User: The target is a DUF1934 domain-containing protein from Fructilactobacillus fructivorans, possibly just one domain of it.

Target sequence: MTENEKTKKVQVEISTEINQDGNVERHHFEENGQLVTINGNRYLRYVEHVTGQPDVPVTYRIGKDSIRLTRAGENHLELHFKPNETIEDLYRTPYGNLKIGAHTTSIKQSKDAQTGLEIIEINYELYTNGQKVGDYRVKLQFKC

The binder is an antibody Fv, numbered sequentially along each chain.

Starting sequences: VH: QVQLQQSGPELVKPGASVKISCKASGYSFAYYFISWVKQRPGEGPEWIGRIIAEDGDISSTGKFKDKATLTADKSSNTAYIHLSSLTSEDSAVYFCARSPGNNGLEYWGQGTTLTVSS VL: DIQMTQSPASLSASVGEAVTITCRLSENVDNYLAWYQQKQGKSPQLLVYRISKLKEGVPSRFSGSGSGTQFSLKINSLQPEDFGTYYCQHTDDDPFTFGGGTKLEIK

Predicted complex (target, then binder):
């Protein structure tokens, strides 16, 4: 039986580590967001605010064994994460078609019953047009 | 470029219903909220509610819960407000507006004038 | 619901002056406060969101500030095109209420 929940306010911390041939970049964001459960699917939504850039709505749809990331900027980007799978999709851009995808090595989820803090860590390899771009680790931390 | 195009003016009798549309273009429609705002002549704007088409999440002001129904159609990039049991108090301009999350209402439709003639 | 009280309700000022419009809330909000300008017969237009962030294309003579329950919109070096009605709005918790407005007339 599927339960629906009201939208809850959350504080979201997003940490990304990108390794491209030994060159490591780290990014950290704190955003106010929302967590909503609709028909058994959990949606974590926030707006990405980068100085000098338009704001970008970001959504993670969190399932039992898979996660979908959507970044709805000027170009729509969607990544599907499922452990030990490579999932790619074809994107139309003004400059031609681009194949973007991820090979997910792991998804780790935990929730502290006392504090309500939930942690989701996604480890994946990013591919564009069949070529590996780098290794990515994304850590989401949120509580209501 | 982001555009929100609303349907034309409506003149209706008390007790009727009306559906106002807001067609979006120039952006990824399903992932931005569409808010609806009522403004009576000489008054300030009044927020009715909002919808996001990606997951169907709706929130609204309790005052409008039995008056207004919000829907969205991803295939046509169109949001709708359905107003029922109309009275003269419902005569107003109705705007749609887009926002990313809880940011402000950054792009607005041109407004739709509703006149309920008693 | 969060009550929004704008002051003043109306204001007259000369070109080149600075004006400040205030918005007082009945409850604390985080950083979700926006300001709009509305010309007669037109849709409201966003000026400032998240207290102090200017929307792209808004002149730098506009600035927003505040915290907690009290917020301000300042217009430096007032221009003829700045006349109109100004509204604050919070977007923290439903419902996203607007203030009552401030009518700005240019002398």
């Amino acid at each position: 039986m599927t339960e629906n929940e009201k939208t809850k306010k959350v504080q979201v911390e997003i940490s990304t580590e990108i390794n491209q041939d030994g060159n490591v970049e780290r990014h950290h964001f704190e955003e106010n967001g929302q967590l909503v459960t609709i028909n058994g699917n959990r949606y974590l939504r926030y707006v990405e605010h980068v100085t000098g850039q338009p704001d970008v709505p970001v959504t993670y749809r969190i399932g039992k064994d898979s996660i979908r990331l959507t970044r709805a900027g000027e170009n729509h980007l969607e990544l599907h994460f499922k452990p030990n799978e490579t999932i790619e999709d074809l994107y139309r851009t003004p400059y031609g078609n681009l194949k973007i995808g991820a090979h997910t090595t792991s998804i780790k989820q935990s929730k502290d019953a006392q504090t309500g803090l939930e942690i989701i860590e996604i480890n994946y390899e990013l591919y564009t047009n069949g070529q590996k771009v780098g290794d990515y680790r994304v850590k989401l931390q949120f509580k209501c | 470029q982001v555009q929100l195009q609303q349907s034309g003016p409506e003149l209706v009798k008390p007790g009727a219903s009306v559906k106002i549309s807001c067609k979006a273009s120039g952006y990824s429609f399903a992932y931005y909220f569409i808010s609806w705002v009522k403004q009576r002549p000489g008054e300030g704007p009044e927020w009715i509610g909002r919808i996001i088409a990606e997951d169907g999440d709706i929130s609204s002001t309790g005052k409008f819960k039995d008056k207004a129904t919000l829907t969205a159609d991803k295939s046509s990039n169109t949001a709708y407000i359905h107003l029922s049991s109309l009275t003269s108090e419902d005569s107003a301009v109705y705007f749609c507006a887009r926002s990313p999350g809880n940011n402000g209402l950054e792009y607005w439709g041109q407004g739709t004038t509703l006149t309920v003639s008693s | 619901d969060i009550q929004m009280t704008q002051s003043p309700a109306s204001l007259s000022a000369s070109v080149g002056e600075a004006v400040t419009i205030t918005c007082r809330l009945s409850e604390n909000v985080d950083n979700y406060l926006a300001w709009y300008q509305q010309k007669q017969g037109k849709s409201p237009q966003l000026l400032v969101y998240r207290i102090s962030k200017l929307k792209e294309g808004v002149p730098s003579r506009f600035s927003g500030s505040g915290s907690g329950t009290q917020f301000s919109l300042k217009i430096n070096s007032l221009q003829p095109e700045d006349f109109g009605t100004y509204y604050c709005q919070h977007t923290d918790d439903d419902p996203f209420t607007f203030g009552g407005g401030t009518k700005l007339e240019i002398k």

What is the site like?

Reply: It consists of strands and adjoining loops. The target presents basic K9, R45 and R68, nonpolar I38, V47, P57 and A72, and polar residues such as N32 and H49. All structures and binding changes here come from computation, not experiment.

User: What does VH P100G do?

Reply: It brings a large predicted loss. The CDR-H3 proline rests against target V47 and P57, whereas the mutant has no reliable docked structure. Glycine probably gives up both nonpolar contact and loop stiffness.

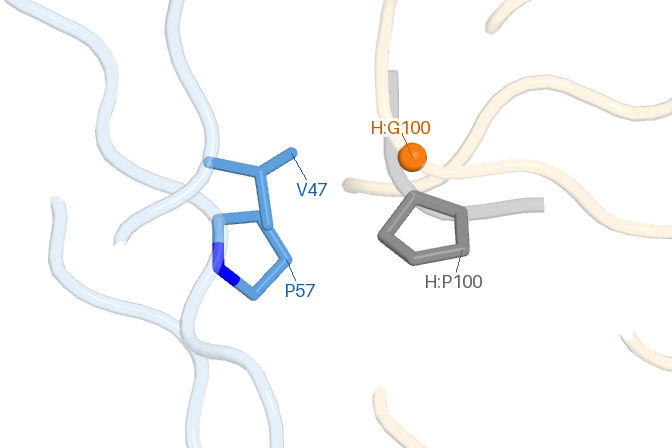
VH P100G near target V47 and P57, with the old side chain gray, the new one orange and target residues blue. Dashes in these pictures mark polar contacts in a single prediction; a bond that most other predictions lack is treated as absent in the text.

User: And VH D57Y?

Reply: Computed binding goes up. In CDR-H2, aspartate hydrogen-bonds to target T7 and forms a salt bridge with R45, while tyrosine lies against N4, T7 and V36. The ring's broader contact seems to outweigh those bonds, plus two lost elsewhere: VH N102 to target Q34 and VL D93 to target K9. This becomes the parent sequence.

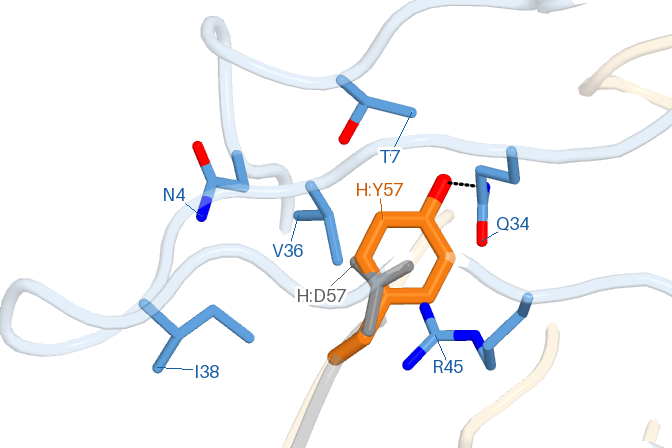
VH D57Y with target N4, T7, V36 and R45.

User: How does VH Y31K fare?

Reply: It ranks far worse. The CDR-H1 tyrosine covers target T70, A72 and H76, but with lysine the antibody cannot be placed with confidence. A flexible, charged chain is presumably a poor substitute for that flat ring.

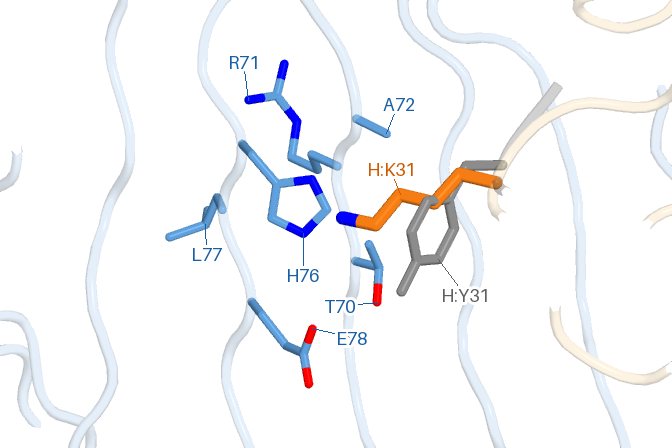
VH Y31K laid onto the parent's pose, near target T70, A72 and H76.

User: What about VH G101A?

Reply: The mutant underperforms in silico. This CDR-H3 glycine grazes target V47; alanine grazes V47 and Q34, and VH E54 gains a salt bridge to target R45. These contacts don't explain the loss, though the loop may need glycine's backbone freedom.

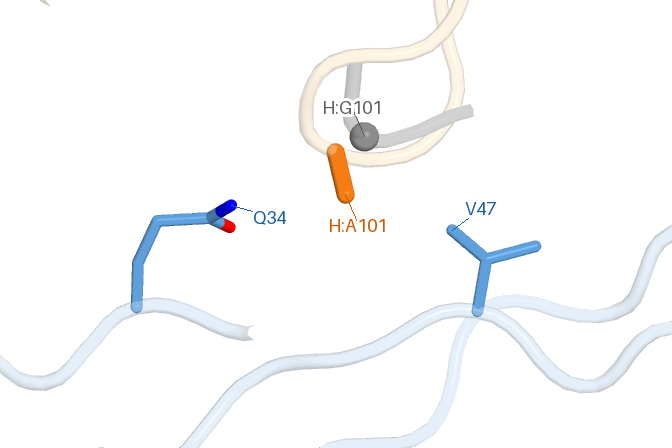
VH G101A beside target Q34 and V47.

User: What happens with VL Y32W?

Reply: Computed binding is essentially unchanged. Either ring sits against target N32 from CDR-L1, so the larger one finds no new partner. Tyrosine stays.

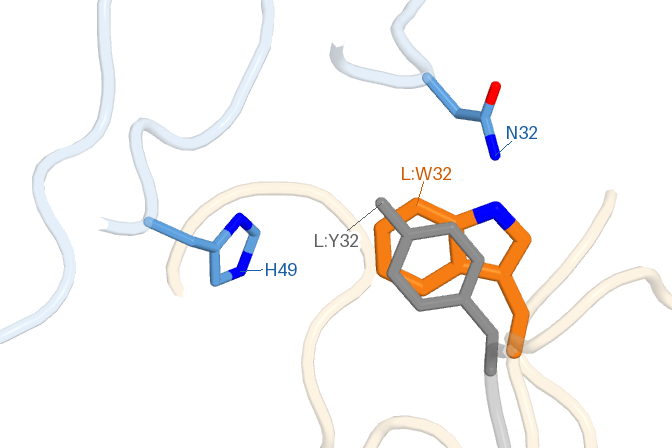
VL Y32W with target N32 and H49.

User: And VH Y31D?

Reply: That is a predicted loss. Aspartate keeps contact with target A72 and hydrogen-bonds to H76, but lacks tyrosine's packing against T70 and H76. One polar bond apparently cannot replace the ring's coverage.

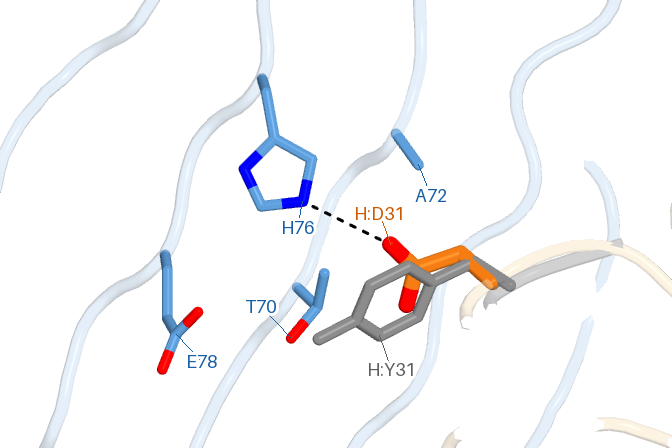
VH Y31D with target T70, A72, H76 and E78.

User: What does VH N102I do?

Reply: It ranks worse. In the parent sequence, this CDR-H3 asparagine has no lasting partner on the target, while isoleucine presses against N32. The added contact doesn't explain the drop, although a polar amide may be poor company for a hydrophobic side chain.

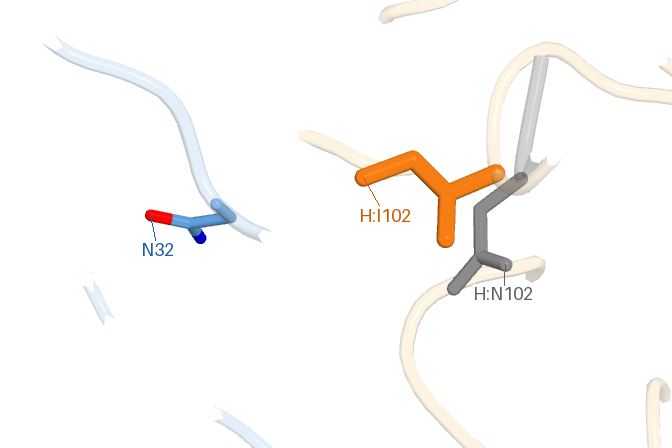
VH N102I next to target N32.

User: How about VL D30E?

Reply: It ranks about level. The CDR-L1 aspartate skims target K9 and N32, and glutamate skims Q11 and N32. Elsewhere, VH Y31, E54 and Y57 pick up contacts with target E78, R45 and I38 respectively, without a net predicted benefit. The mutation is not kept.

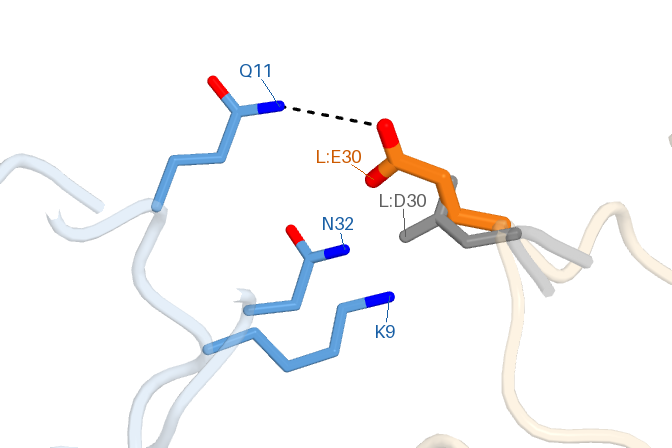
VL D30E with target K9, Q11 and N32.

User: And VH D55F?

Reply: Computed binding falls sharply. This CDR-H2 aspartate nestles against target I38 and Y43 and forms a salt bridge with R45. Phenylalanine touches all three and V36, but cannot pair with the charge, and VH I52 loses its contact with R45. New hydrogen bonds, from the VH Y31 and P100 backbones to target R45 and from VH N102 to target Q34, don't compensate. The arginine appears to need an acid here.

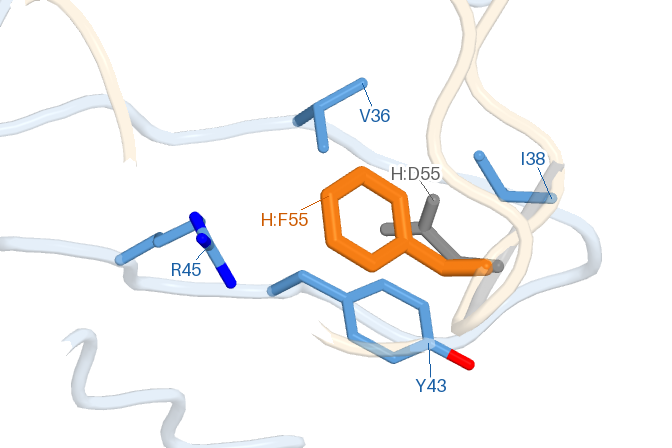
VH D55F with target V36, I38, Y43 and R45.

User: What about VH Y31D together with VH P100L?

Reply: The pair underperforms badly in silico. Of tyrosine's partners, aspartate retains only target A72. Leucine keeps proline's contacts with target V47 and P57 and adds D55. Y31D is already unfavorable alone; the steeper drop suggests that proline's shape matters too, though P100L is not tested separately.

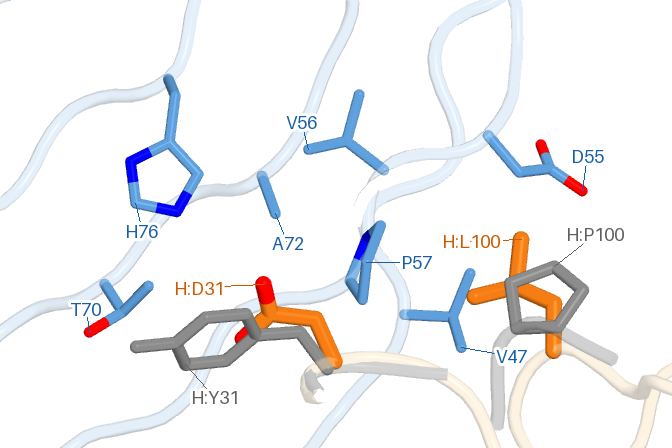
VH Y31D and P100L with target V47, D55, P57, T70, A72 and H76.

User: What comes of VH E54D?

Reply: A predicted gain. Both acids form a salt bridge from CDR-H2 to target R68, so the contacts alone don't account for it. The shorter side chain may hold that pairing with less loss of flexibility. The mutation joins D57Y in the parent sequence.

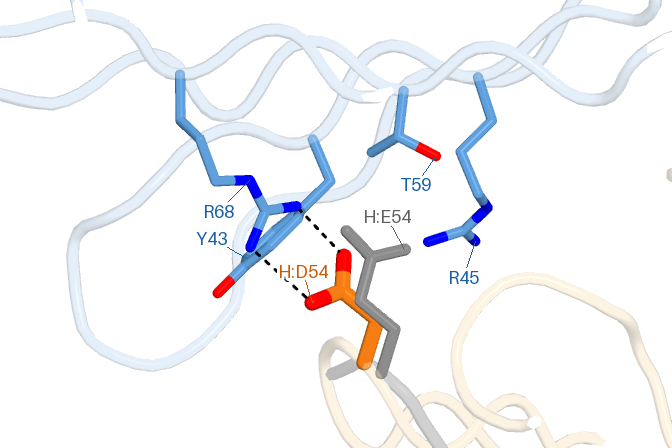
VH E54D with target Y43, R45, T59 and R68.

User: And VH Y31T with VH D54W?

Reply: This mutant ranks far worse, and no dependable binding arrangement emerges. It removes both the ring over target T70, A72 and H76 and the acid paired with R68. Either change could be responsible, or both.

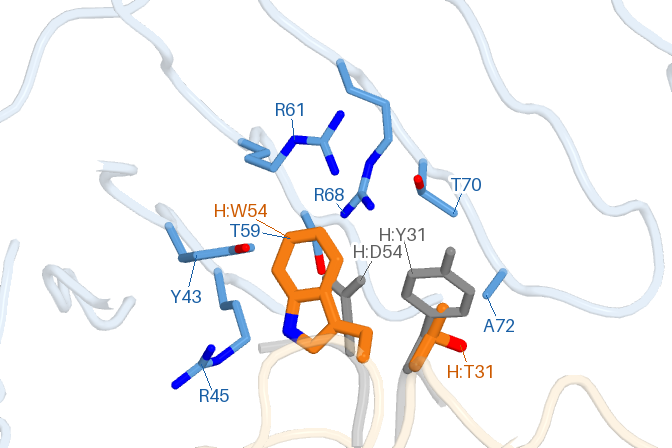
VH Y31T and D54W laid onto the parent's pose, near target R68, T70 and A72.

User: How does VL D93E do?

Reply: Computed binding holds roughly steady. The CDR-L3 aspartate touches target K9, and the longer glutamate adds a salt bridge to it. An exposed ion pair may be worth little in water. Aspartate stays.

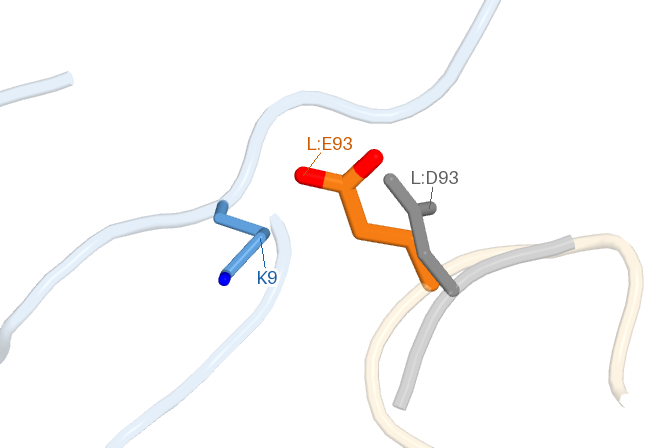
VL D93E beside target K9.

User: What about VH F33Y with VL K53R?

Reply: Together they outperform the parent sequence in silico. In CDR-H1, phenylalanine brushes target Q34 and R45, and tyrosine only R45. In CDR-L2, lysine has no stable contact, whereas arginine lies against target H49, which VL R50 lets go of. VH Y32, D54 and P100 also gain packing against target A72, R45 and V47 respectively. Arginine's flat end may suit the histidine ring, but neither mutation can be credited alone. Both are carried forward.

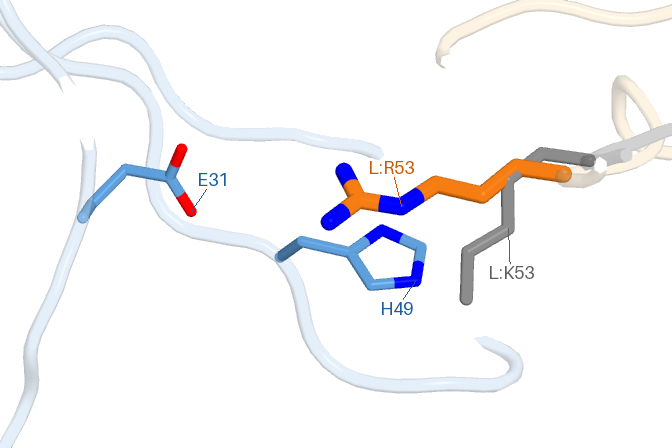
VL K53R with target E31 and H49.

User: And VH I52T with VL D93N?

Reply: The predicted loss is large. The CDR-H2 isoleucine leans on target R45, which threonine scarcely reaches. At VL 93, aspartate and asparagine both just brush target K9. VH D54 also stops packing against R45, and VL R50 loses a salt bridge to target E31. Weaker support around R45 is a plausible cause, but the two mutations are not separated.

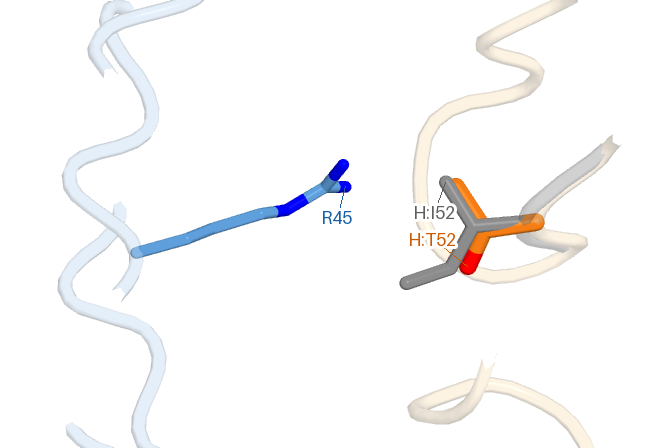
VH I52T beside target R45.

User: What does VL D30E do in the present parent sequence?

Reply: Again it ranks about the same. Here aspartate has a salt bridge to target K9, while glutamate holds no steady contact and VL N31 gains a hydrogen bond to target N32. The changes may offset each other, and aspartate stays.

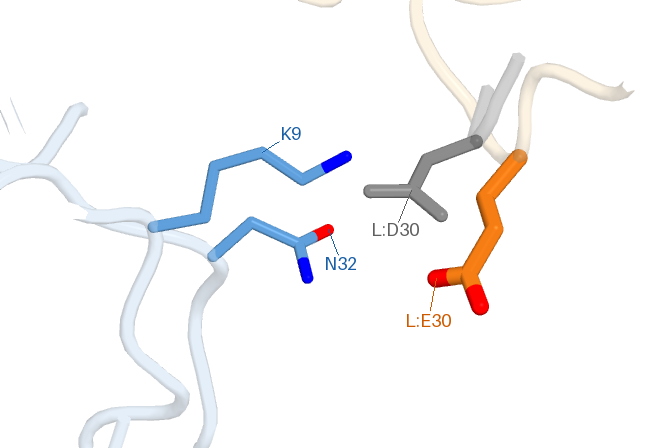
VL D30E with target K9 and N32.

User: Which design is best overall?

Reply: The one carrying VH F33Y, E54D and D57Y with VL K53R. It ranks far better than the start, and its interface is predicted with confidence.

Final sequences: VH: QVQLQQSGPELVKPGASVKISCKASGYSFAYYYISWVKQRPGEGPEWIGRIIADDGYISSTGKFKDKATLTADKSSNTAYIHLSSLTSEDSAVYFCARSPGNNGLEYWGQGTTLTVSS VL: DIQMTQSPASLSASVGEAVTITCRLSENVDNYLAWYQQKQGKSPQLLVYRISRLKEGVPSRFSGSGSGTQFSLKINSLQPEDFGTYYCQHTDDDPFTFGGGTKLEIK

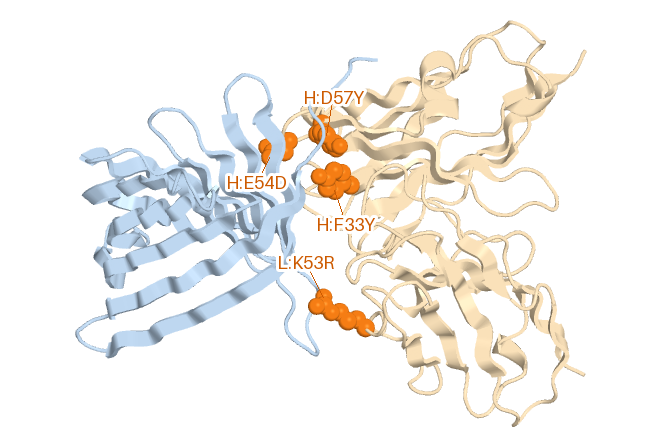
The final complex, with the target pale blue, the binder pale orange and side chains that differ from the start as orange spheres.

User: So what does this target want from a binder?

Reply: The predictions favor acids facing its arginines: aspartate at VH 54, pairing with target R45 and R68, and at VH 55, pairing with R45, with VH I52 packed alongside. They favor tyrosine at VH 31, over target T70, A72 and H76, and at VH 57, against N4, T7 and V36. In CDR-H3, they prefer proline at 100, against target V47 and P57, followed by glycine and asparagine. VH Y33 and VL R53 are supported only as a pair.

VL D30 and D92 meet target K9, and VL R50 meets E31, but lengthening the acid at VL 30 or 93, or enlarging the ring at VL 32, brings no predicted gain. The changes to avoid are removing the VH 31 ring, replacing VH P100, adding bulk at VH 101 or a hydrophobic group at VH 102, and trading the acid at VH 55, and possibly 54, for an aromatic.